Side-chain swaps in a minibinder against a bacterial F5/8 type C domain

The target is a bacterial F5/8 type C domain-containing protein.

Target sequence: MRSDLISHLAPAQSLRPASQDDPSVPVNGIGVDLANYDSAVVLVDAGTITGAGASLTVEVQHSDDNSAWTAVPSDELDGTEPVITSANHQQVHKIGYRGIKRYLRVCLTAKAGTTPTLPVGATVVRGKPRRLPA

Starting minibinder sequence: QFEREVEEVLEEMRRRAGPELYRDMAKAARTLLAIARRHGYSGGREEEYRRQLRDIYEAFLRDLAQ

Computed backbone of the complex, before any changes:
Amino acid sequence: MRSDLISHLAPAQSLRPASQDDPSVPVNGIGVDLANYDSAVVLVDAGTITGAGASLTVEVQHSDDNSAWTAVPSDELDGTEPVITSANHQQVHKIGYRGIKRYLRVCLTAKAGTTPTLPVGATVVRGKPRRLPA
Amino acid sequence: QFEREVEEVLEEMRRRAGPELYRDMAKAARTLLAIARRHGYSGGREEEYRRQLRDIYEAFLRDLAQ
């Protein structure tokens, strides 16, 4: 019998699912408030990447105030931020957060390709709530 | 080590592709290198970077065949 996850998880979108056709960078996701949760995981859901040379570069950023953002340093991430191409598309990439700042977001810092289709979404899943249900 | 492997992949891609495909795939590889330099190579990270570099080159070969 599977453990009850629904009451222990609080997902929130950072990058709403969309194709990133516009070449502009950065694309900054919505800040997700980690207050009252002791754990967070970033899920980056990549659709079908098309176009010669197409890629997306993902960066996880954190903030104390939802206004001034910095990249999460490596010792505060579990896993690596992906460079997404047609070789690793059509899957969910996960990156754990071990930092202590209040806000977390997912950003796209580089895009490449000839007329690319770059469908992506990113969710911050907050866990280990101090109070149930999440 | 990993940095040398990235340079070797860049050289291969430059040799085999026209300028537009090379530019785009080199951007991906150089971005991966920048990530590795910022975060370091310990804790199994170097293996993850090598996997990503292999993925970039596989995407390159797929695009080159078109």

All structures and binding effects here are computed predictions, so experiments might show something different.

What happens when the starting design, our first template, takes p.Glu58Pro in helix 3? Computed binding goes down sharply. Glu58 rests against target Ala87, whereas the proline variant has no reliable placement on the target. Proline lacks the backbone NH that a helix uses for hydrogen bonding, so it may distort this segment.

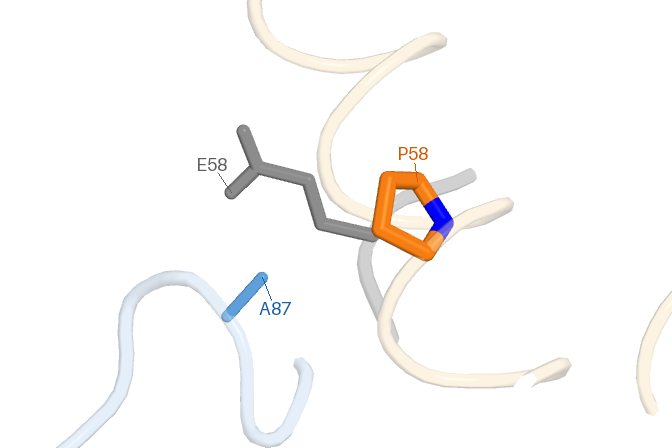
The p.Glu58Pro swap beside target Ala87, with the old side chain gray, the new one orange and target residues blue. In every panel, a dashed line is a polar contact in that particular model; only those that persist from model to model count as bonds in the text.

How does p.Asp24Met in helix 2 fare? It underperforms the template in silico. Asp24 lies against target Gly53, Ala112 and Gly113 and hydrogen-bonds to the Gly113 backbone. Methionine's contacts are uncertain, but a long, nonpolar side chain probably makes a poor partner for these loop backbones.

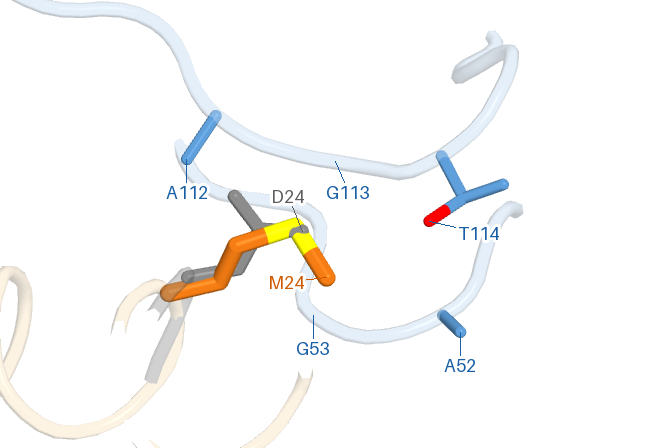
The p.Asp24Met swap among target Ala52, Gly53, Ala112, Gly113 and Thr114.

What do two aromatic rings in helix 3 do, in p.Glu58Trp + p.Asp63His? Computed binding goes down. In the template, Glu58 meets target Ala87, while Asp63 touches target Ala52 and hydrogen-bonds to the Gly53 backbone. No dependable complex emerges for the variant. Either ring might crowd the target's loops, and this round cannot separate them.

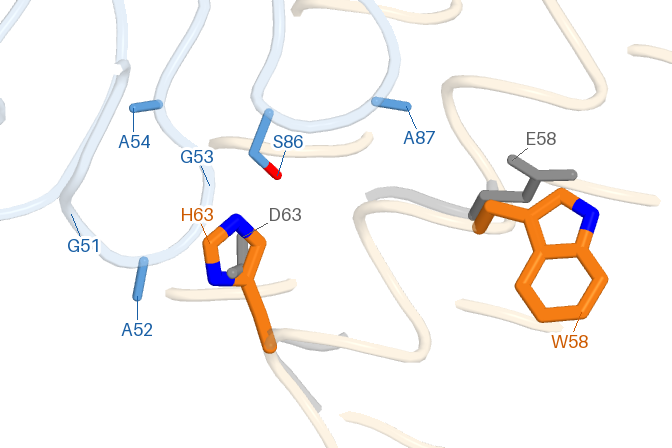
The p.Glu58Trp + p.Asp63His pair with target Gly51 to Ala54, Ser86 and Ala87.

And p.Asp55Ile + p.Arg62Asp, on the same helix? The pair underperforms by a wide margin in silico. Asp55 sits against target Ala87, and Arg62 hydrogen-bonds to both the backbone and side chain of target Ser86. The new contacts are unresolved. Aspartate may be too short to replace arginine's bonds, though the isoleucine could also contribute.

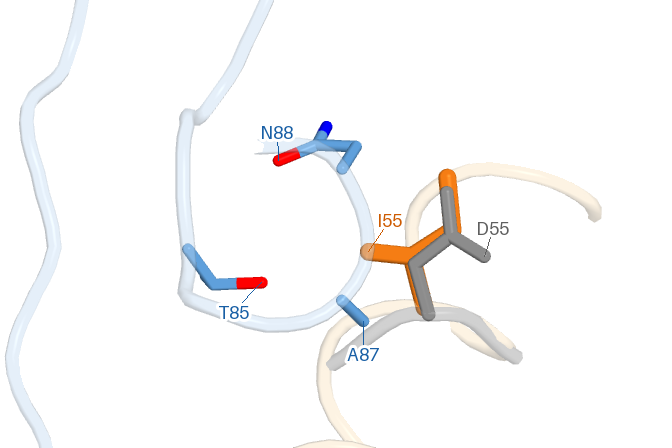
The p.Asp55Ile swap near target Thr85, Ala87 and Asn88.

What comes of p.His39Arg in helix 2? Computed binding stays about level, and the template keeps histidine. His39 lies on target Pro73 and Ser74 and hydrogen-bonds to Ser74 and Glu81. Arginine retains a bond to Ser74, reaches target Leu77, bonds to the Val72 and Pro73 backbones and forms a salt bridge with Glu81. Meanwhile, binder Asp24 loses its bond to target Gly113, so gains and losses may cancel.

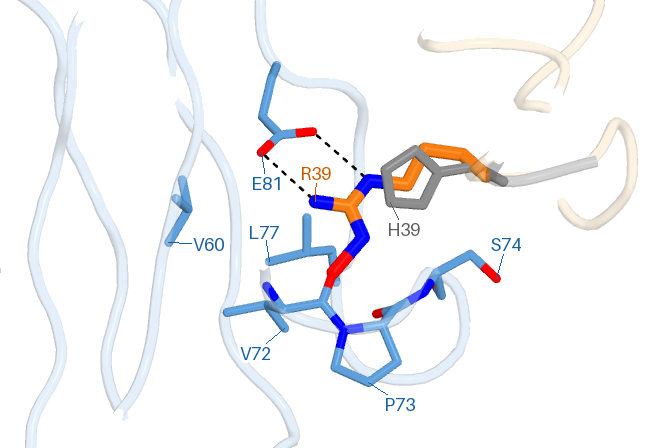
The p.His39Arg swap with target Val72, Pro73, Ser74, Leu77 and Glu81.

What if acids in helices 2 and 3 turn hydrophobic, through p.Glu20Leu + p.Asp63Val? Computed binding falls steeply. Glu20 only grazes target Thr114, while Asp63 meets target Ala52 and bonds to the Gly53 backbone. Where the variant would sit is unclear. Valine's side chain cannot form that bond, a plausible cost, although neither swap is tested alone.

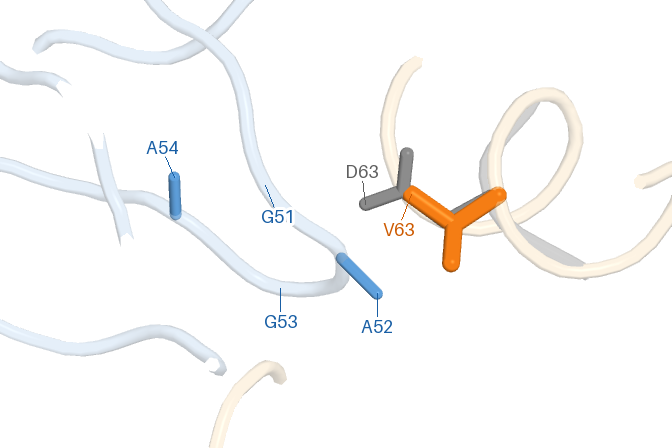
The p.Asp63Val swap, overlaid on the earlier design's pose, beside target Gly51 to Ala54.

How does helix 3 take p.Gln52Arg? This variant underperforms in silico. Gln52 hydrogen-bonds to target Thr80 and the Val83 backbone, and the arginine version finds no convincing arrangement. An amide both donates and accepts hydrogen bonds, so a longer, charged side chain that only donates may fit this loop less well.

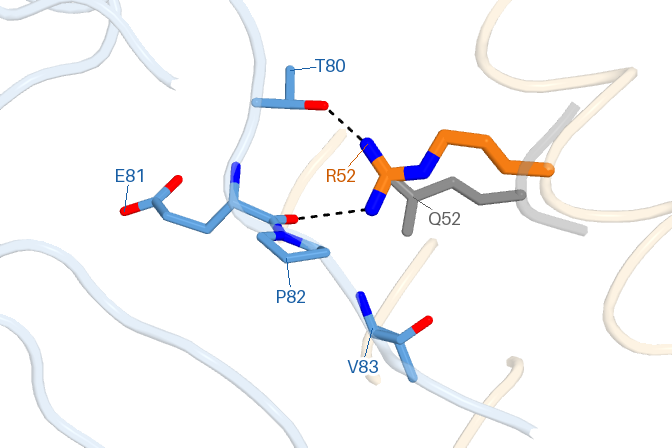
The p.Gln52Arg swap facing target Thr80, Glu81, Pro82 and Val83.

What is the effect of p.Ala59Asn + p.Arg62Asn, further along that helix? The result is a large drop in computed binding. Ala59 lightly brushes target Thr85, Ser86 and Ala87, and Arg62 bonds to Ser86. The variant's contacts cannot be trusted, but asparagine could be too large for the first position, too short for the second, or both.

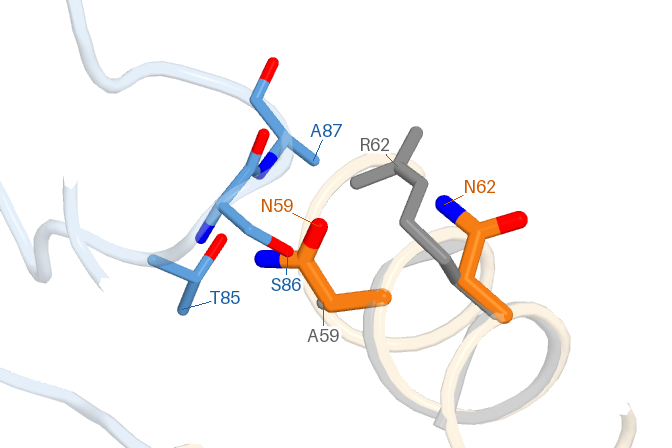
The p.Ala59Asn + p.Arg62Asn pair, superimposed on the earlier design's pose, with target Thr85, Ser86 and Ala87.

Does trimming a helix 3 side chain with p.Ile56Ala matter? Yes, computed binding goes far down. Ile56 makes only glancing contact with target Val83 and Thr85, yet the alanine variant has no well-defined docking position. Those light contacts hardly explain the loss. Perhaps isoleucine's bulk supports the binder's own helical packing.

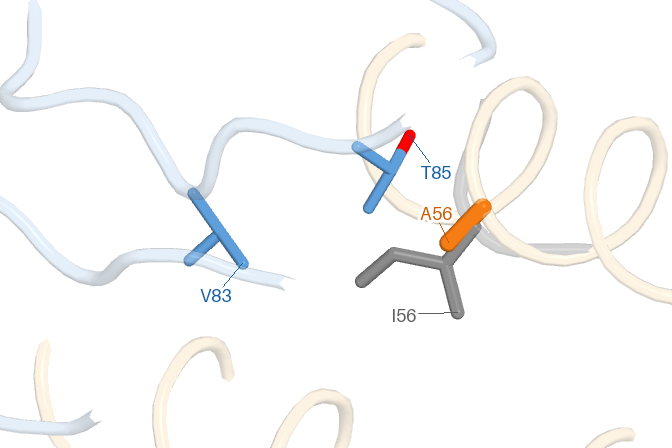
The p.Ile56Ala swap, placed on the earlier design's pose, near target Val83 and Thr85.

Where does p.Met25Tyr + p.Ser42Ala, in helix 2 and a loop, leave the design? It underperforms in silico, so the starting sequence remains the template. Met25 leans on target Gly53, and Ser42 has no lasting contact with the target. The variant's interface is uncertain. A rigid ring may fit less easily than flexible methionine, but an effect on the binder's loop is also possible.

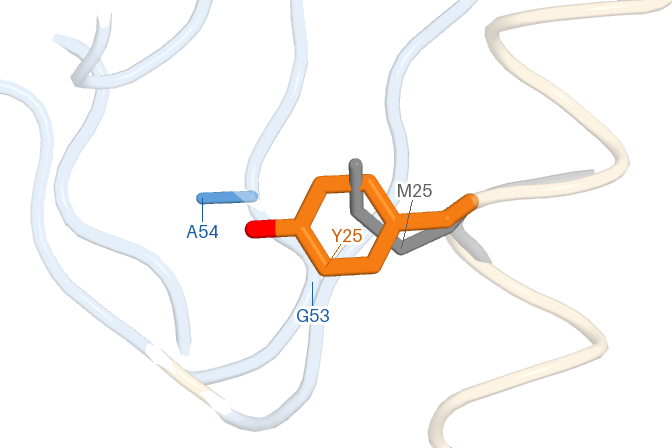
The p.Met25Tyr swap next to target Gly53 and Ala54.

What happens when an acid in helix 2 becomes its amide, with p.Asp24Asn? Computed binding goes up, and this variant becomes the template. Aspartate bonds to the backbone of target Gly113; asparagine instead bonds to the target's Ala52 backbone and Thr114, while still touching Gly53 and Gly113. Binder Glu20 now contacts and hydrogen-bonds to target Thr114, and binder Lys27 settles against target Ala112. The amide adds a donor at nearly the same size, which probably helps it link the two loops in a way methionine cannot.

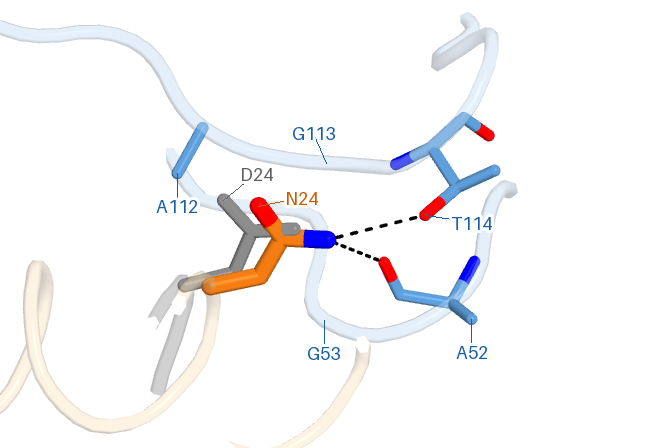
The p.Asp24Asn swap among target Ala52, Gly53, Ala112, Gly113 and Thr114.

What does removing a charge from helix 2 with p.Arg38Met do? The variant performs about the same in silico, and the template retains arginine. Arg38 forms a salt bridge with target Glu59, which methionine merely skims. That bridge seems to add little net benefit, perhaps because pairing charges also costs them favorable contact with water.

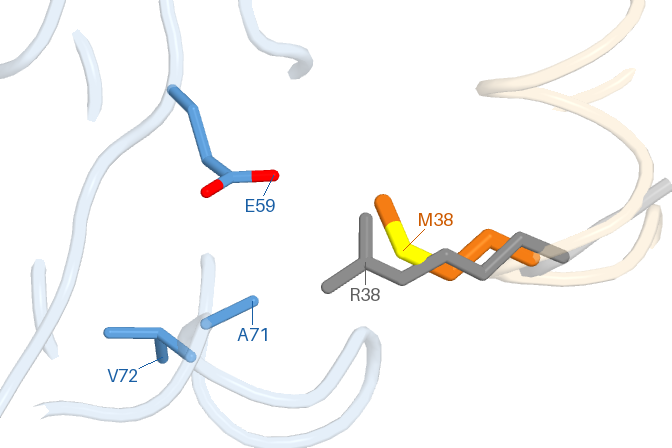
The p.Arg38Met swap near target Glu59, Ala71 and Val72.

How about positive charges in helices 2 and 3, through p.Asn24Lys + p.Gln52Arg? Computed binding goes down heavily. In the template, Asn24 bonds to target Ala52 and Thr114, and Gln52 to target Thr80 and the Glu81 and Val83 backbones. With both amides gone, no clear binding mode remains. The arginine swap already underperforms alone on the earlier template, and lysine may also be too long for its site.

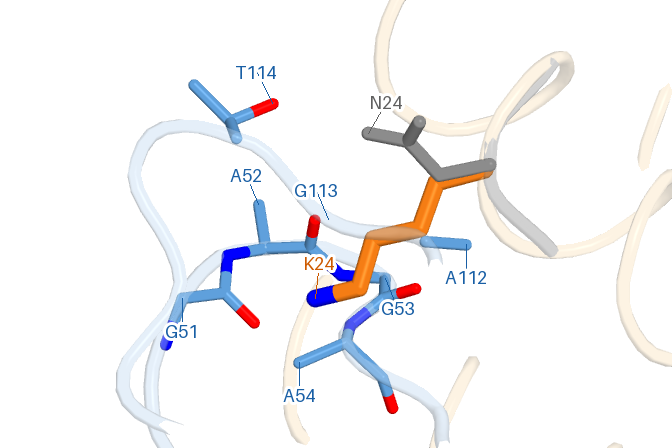
The p.Asn24Lys swap, overlaid on the earlier design's pose, with target Gly51 to Ala54 and Ala112 to Thr114.

What follows from p.Met25Ile + p.Ile56Lys, again one swap in each of those helices? This pair greatly underperforms in silico. Met25 rests on target Gly53 and Ile56 just reaches target Thr85, but their replacements cannot be located reliably. As with alanine, lysine at binder position 56 may remove hydrophobic support, though branching at position 25 could matter too.

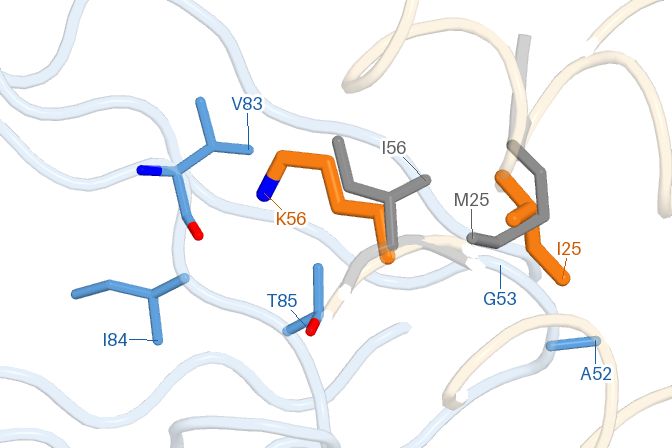
The p.Met25Ile + p.Ile56Lys pair, set on the earlier design's pose, with target Ala52, Gly53 and Val83 to Thr85.

What does p.Ala59Asn in helix 3 do by itself? Computed binding drops a long way. Ala59 nestles against target Thr85 in this template, and asparagine leaves the complex poorly defined. There is probably too little room for a larger polar group. This swap could therefore account for much of the earlier loss in its pairing with p.Arg62Asn.

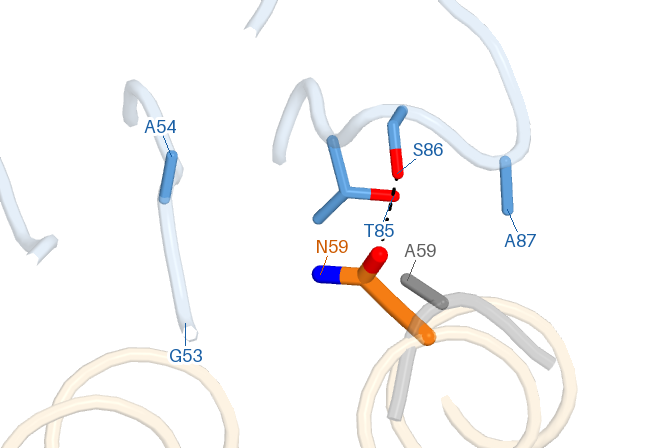
The p.Ala59Asn swap with target Gly53, Ala54 and Thr85 to Ala87.

How does the template respond to p.Thr31Ser + p.Glu58Met, in helices 2 and 3? The pair strongly outperforms it in silico and becomes the new template. Thr31 simply touches target Thr57, on a strand, whereas serine keeps that contact and adds a hydrogen bond. Met58 meets target Ala87 more lightly than glutamate does. Elsewhere, binder Lys27 gains packing against target Lys111, and binder Arg62 gains a bond to target Ser86. Losing a methyl group may free the hydroxyl to orient better, and methionine may help by removing a charge while suiting the helix, but neither swap can be credited alone.

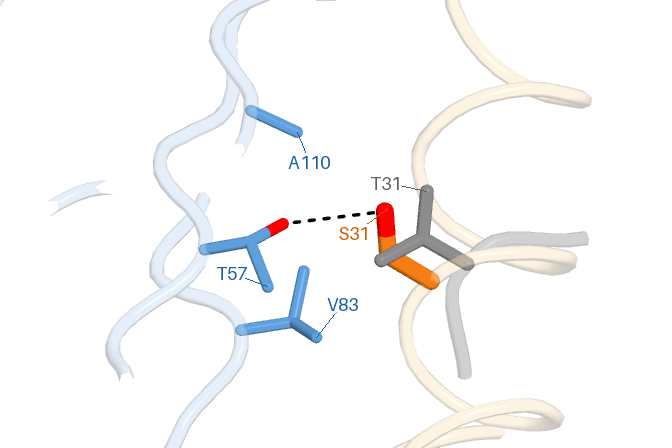
The p.Thr31Ser swap beside target Thr57, Val83 and Ala110.

What does p.His39Arg + p.Ala59Gly bring to these two helices? Computed binding goes down markedly. Arginine again replaces histidine's hydrogen bond to target Glu81 with a salt bridge and bonds to the target's Val72 and Pro73 backbones. Ala59 brushes target Thr85, Ser86 and Ala87, while glycine grazes only Ser86. Since arginine alone changes little on the starting template, glycine is the likelier cause, perhaps by loosening the helix and leaving a gap.

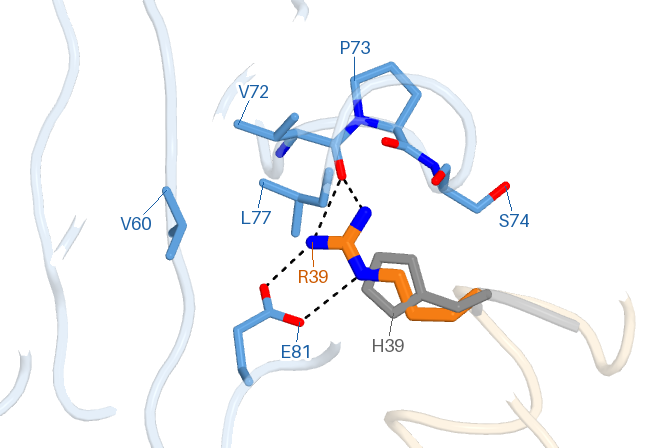
The p.His39Arg swap with target Val60, Val72, Pro73, Ser74, Leu77 and Glu81.

And with a different helix 3 partner, in p.His39Arg + p.Asp55Pro? The variant underperforms severely in silico and is set aside. Arginine touches target Ser74, Leu77 and Thr80 and bonds to the Gly79 backbone, but lacks histidine's link to Glu81. Proline keeps aspartate's contact with target Ala87, adds Asn88 and bonds through its backbone to Thr85. Despite further gains elsewhere, binder Gln52 loses its bond to target Val83, and binder Arg62 its packing on target Ser86. Proline may bend the helix at a cost that the added contacts do not repay.

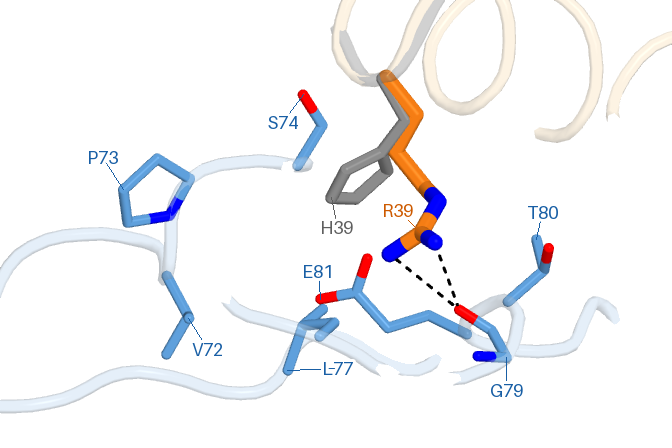
The p.His39Arg swap with target Ser74, Leu77, Gly79, Thr80 and Glu81.

The best design overall carries p.Asp24Asn + p.Thr31Ser + p.Glu58Met. It far outperforms the starting design in silico, and its predicted interface is well defined.

Final sequence: QFEREVEEVLEEMRRRAGPELYRNMAKAARSLLAIARRHGYSGGREEEYRRQLRDIYMAFLRDLAQ

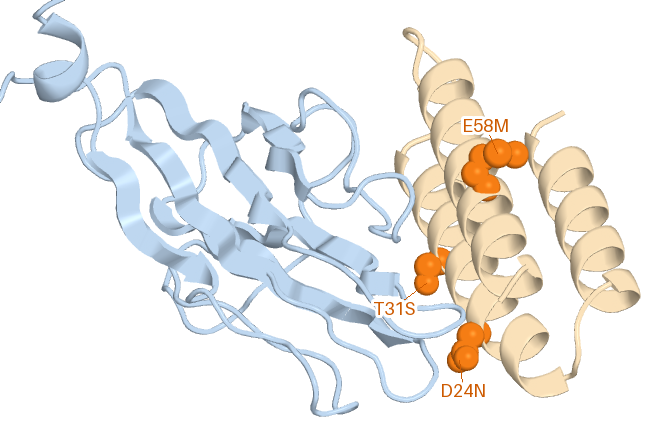
The whole final complex, with the target pale blue, the binder pale orange and side chains that differ from the start as orange spheres.

Against this target, the predictions favor well-sized polar side chains that hydrogen-bond to loop backbones and hydroxyl groups. On binder helix 2, the clearest preference is asparagine at position 24, linking target Ala52 with Gly113 and Thr114. Around it, binder Glu20 and Lys27 add hydrogen bonds, while Leu21 and Met25 supply nonpolar packing. Binder Ser31, bonded to target Thr57, is favored together with binder Met58. Positions 38 and 39, facing target Glu59, Ser74 and Glu81, appear more tolerant, accepting methionine and arginine respectively as single swaps.

On binder helix 3, the predictions favor keeping glutamine at 52 for target Thr80 and Val83, hydrophobic isoleucine at 56 and small alanine at 59. Binder Asp55, Arg62 and Asp63, which meet target Ala87, Ser86 and Gly53 respectively, also seem worth keeping, although that evidence comes only from paired swaps. The predictions disfavor designs with proline or glycine at the tested sites in this helix, long side chains at 24, arginine at 52, or replacements at 56 and 59, however light their target contacts look.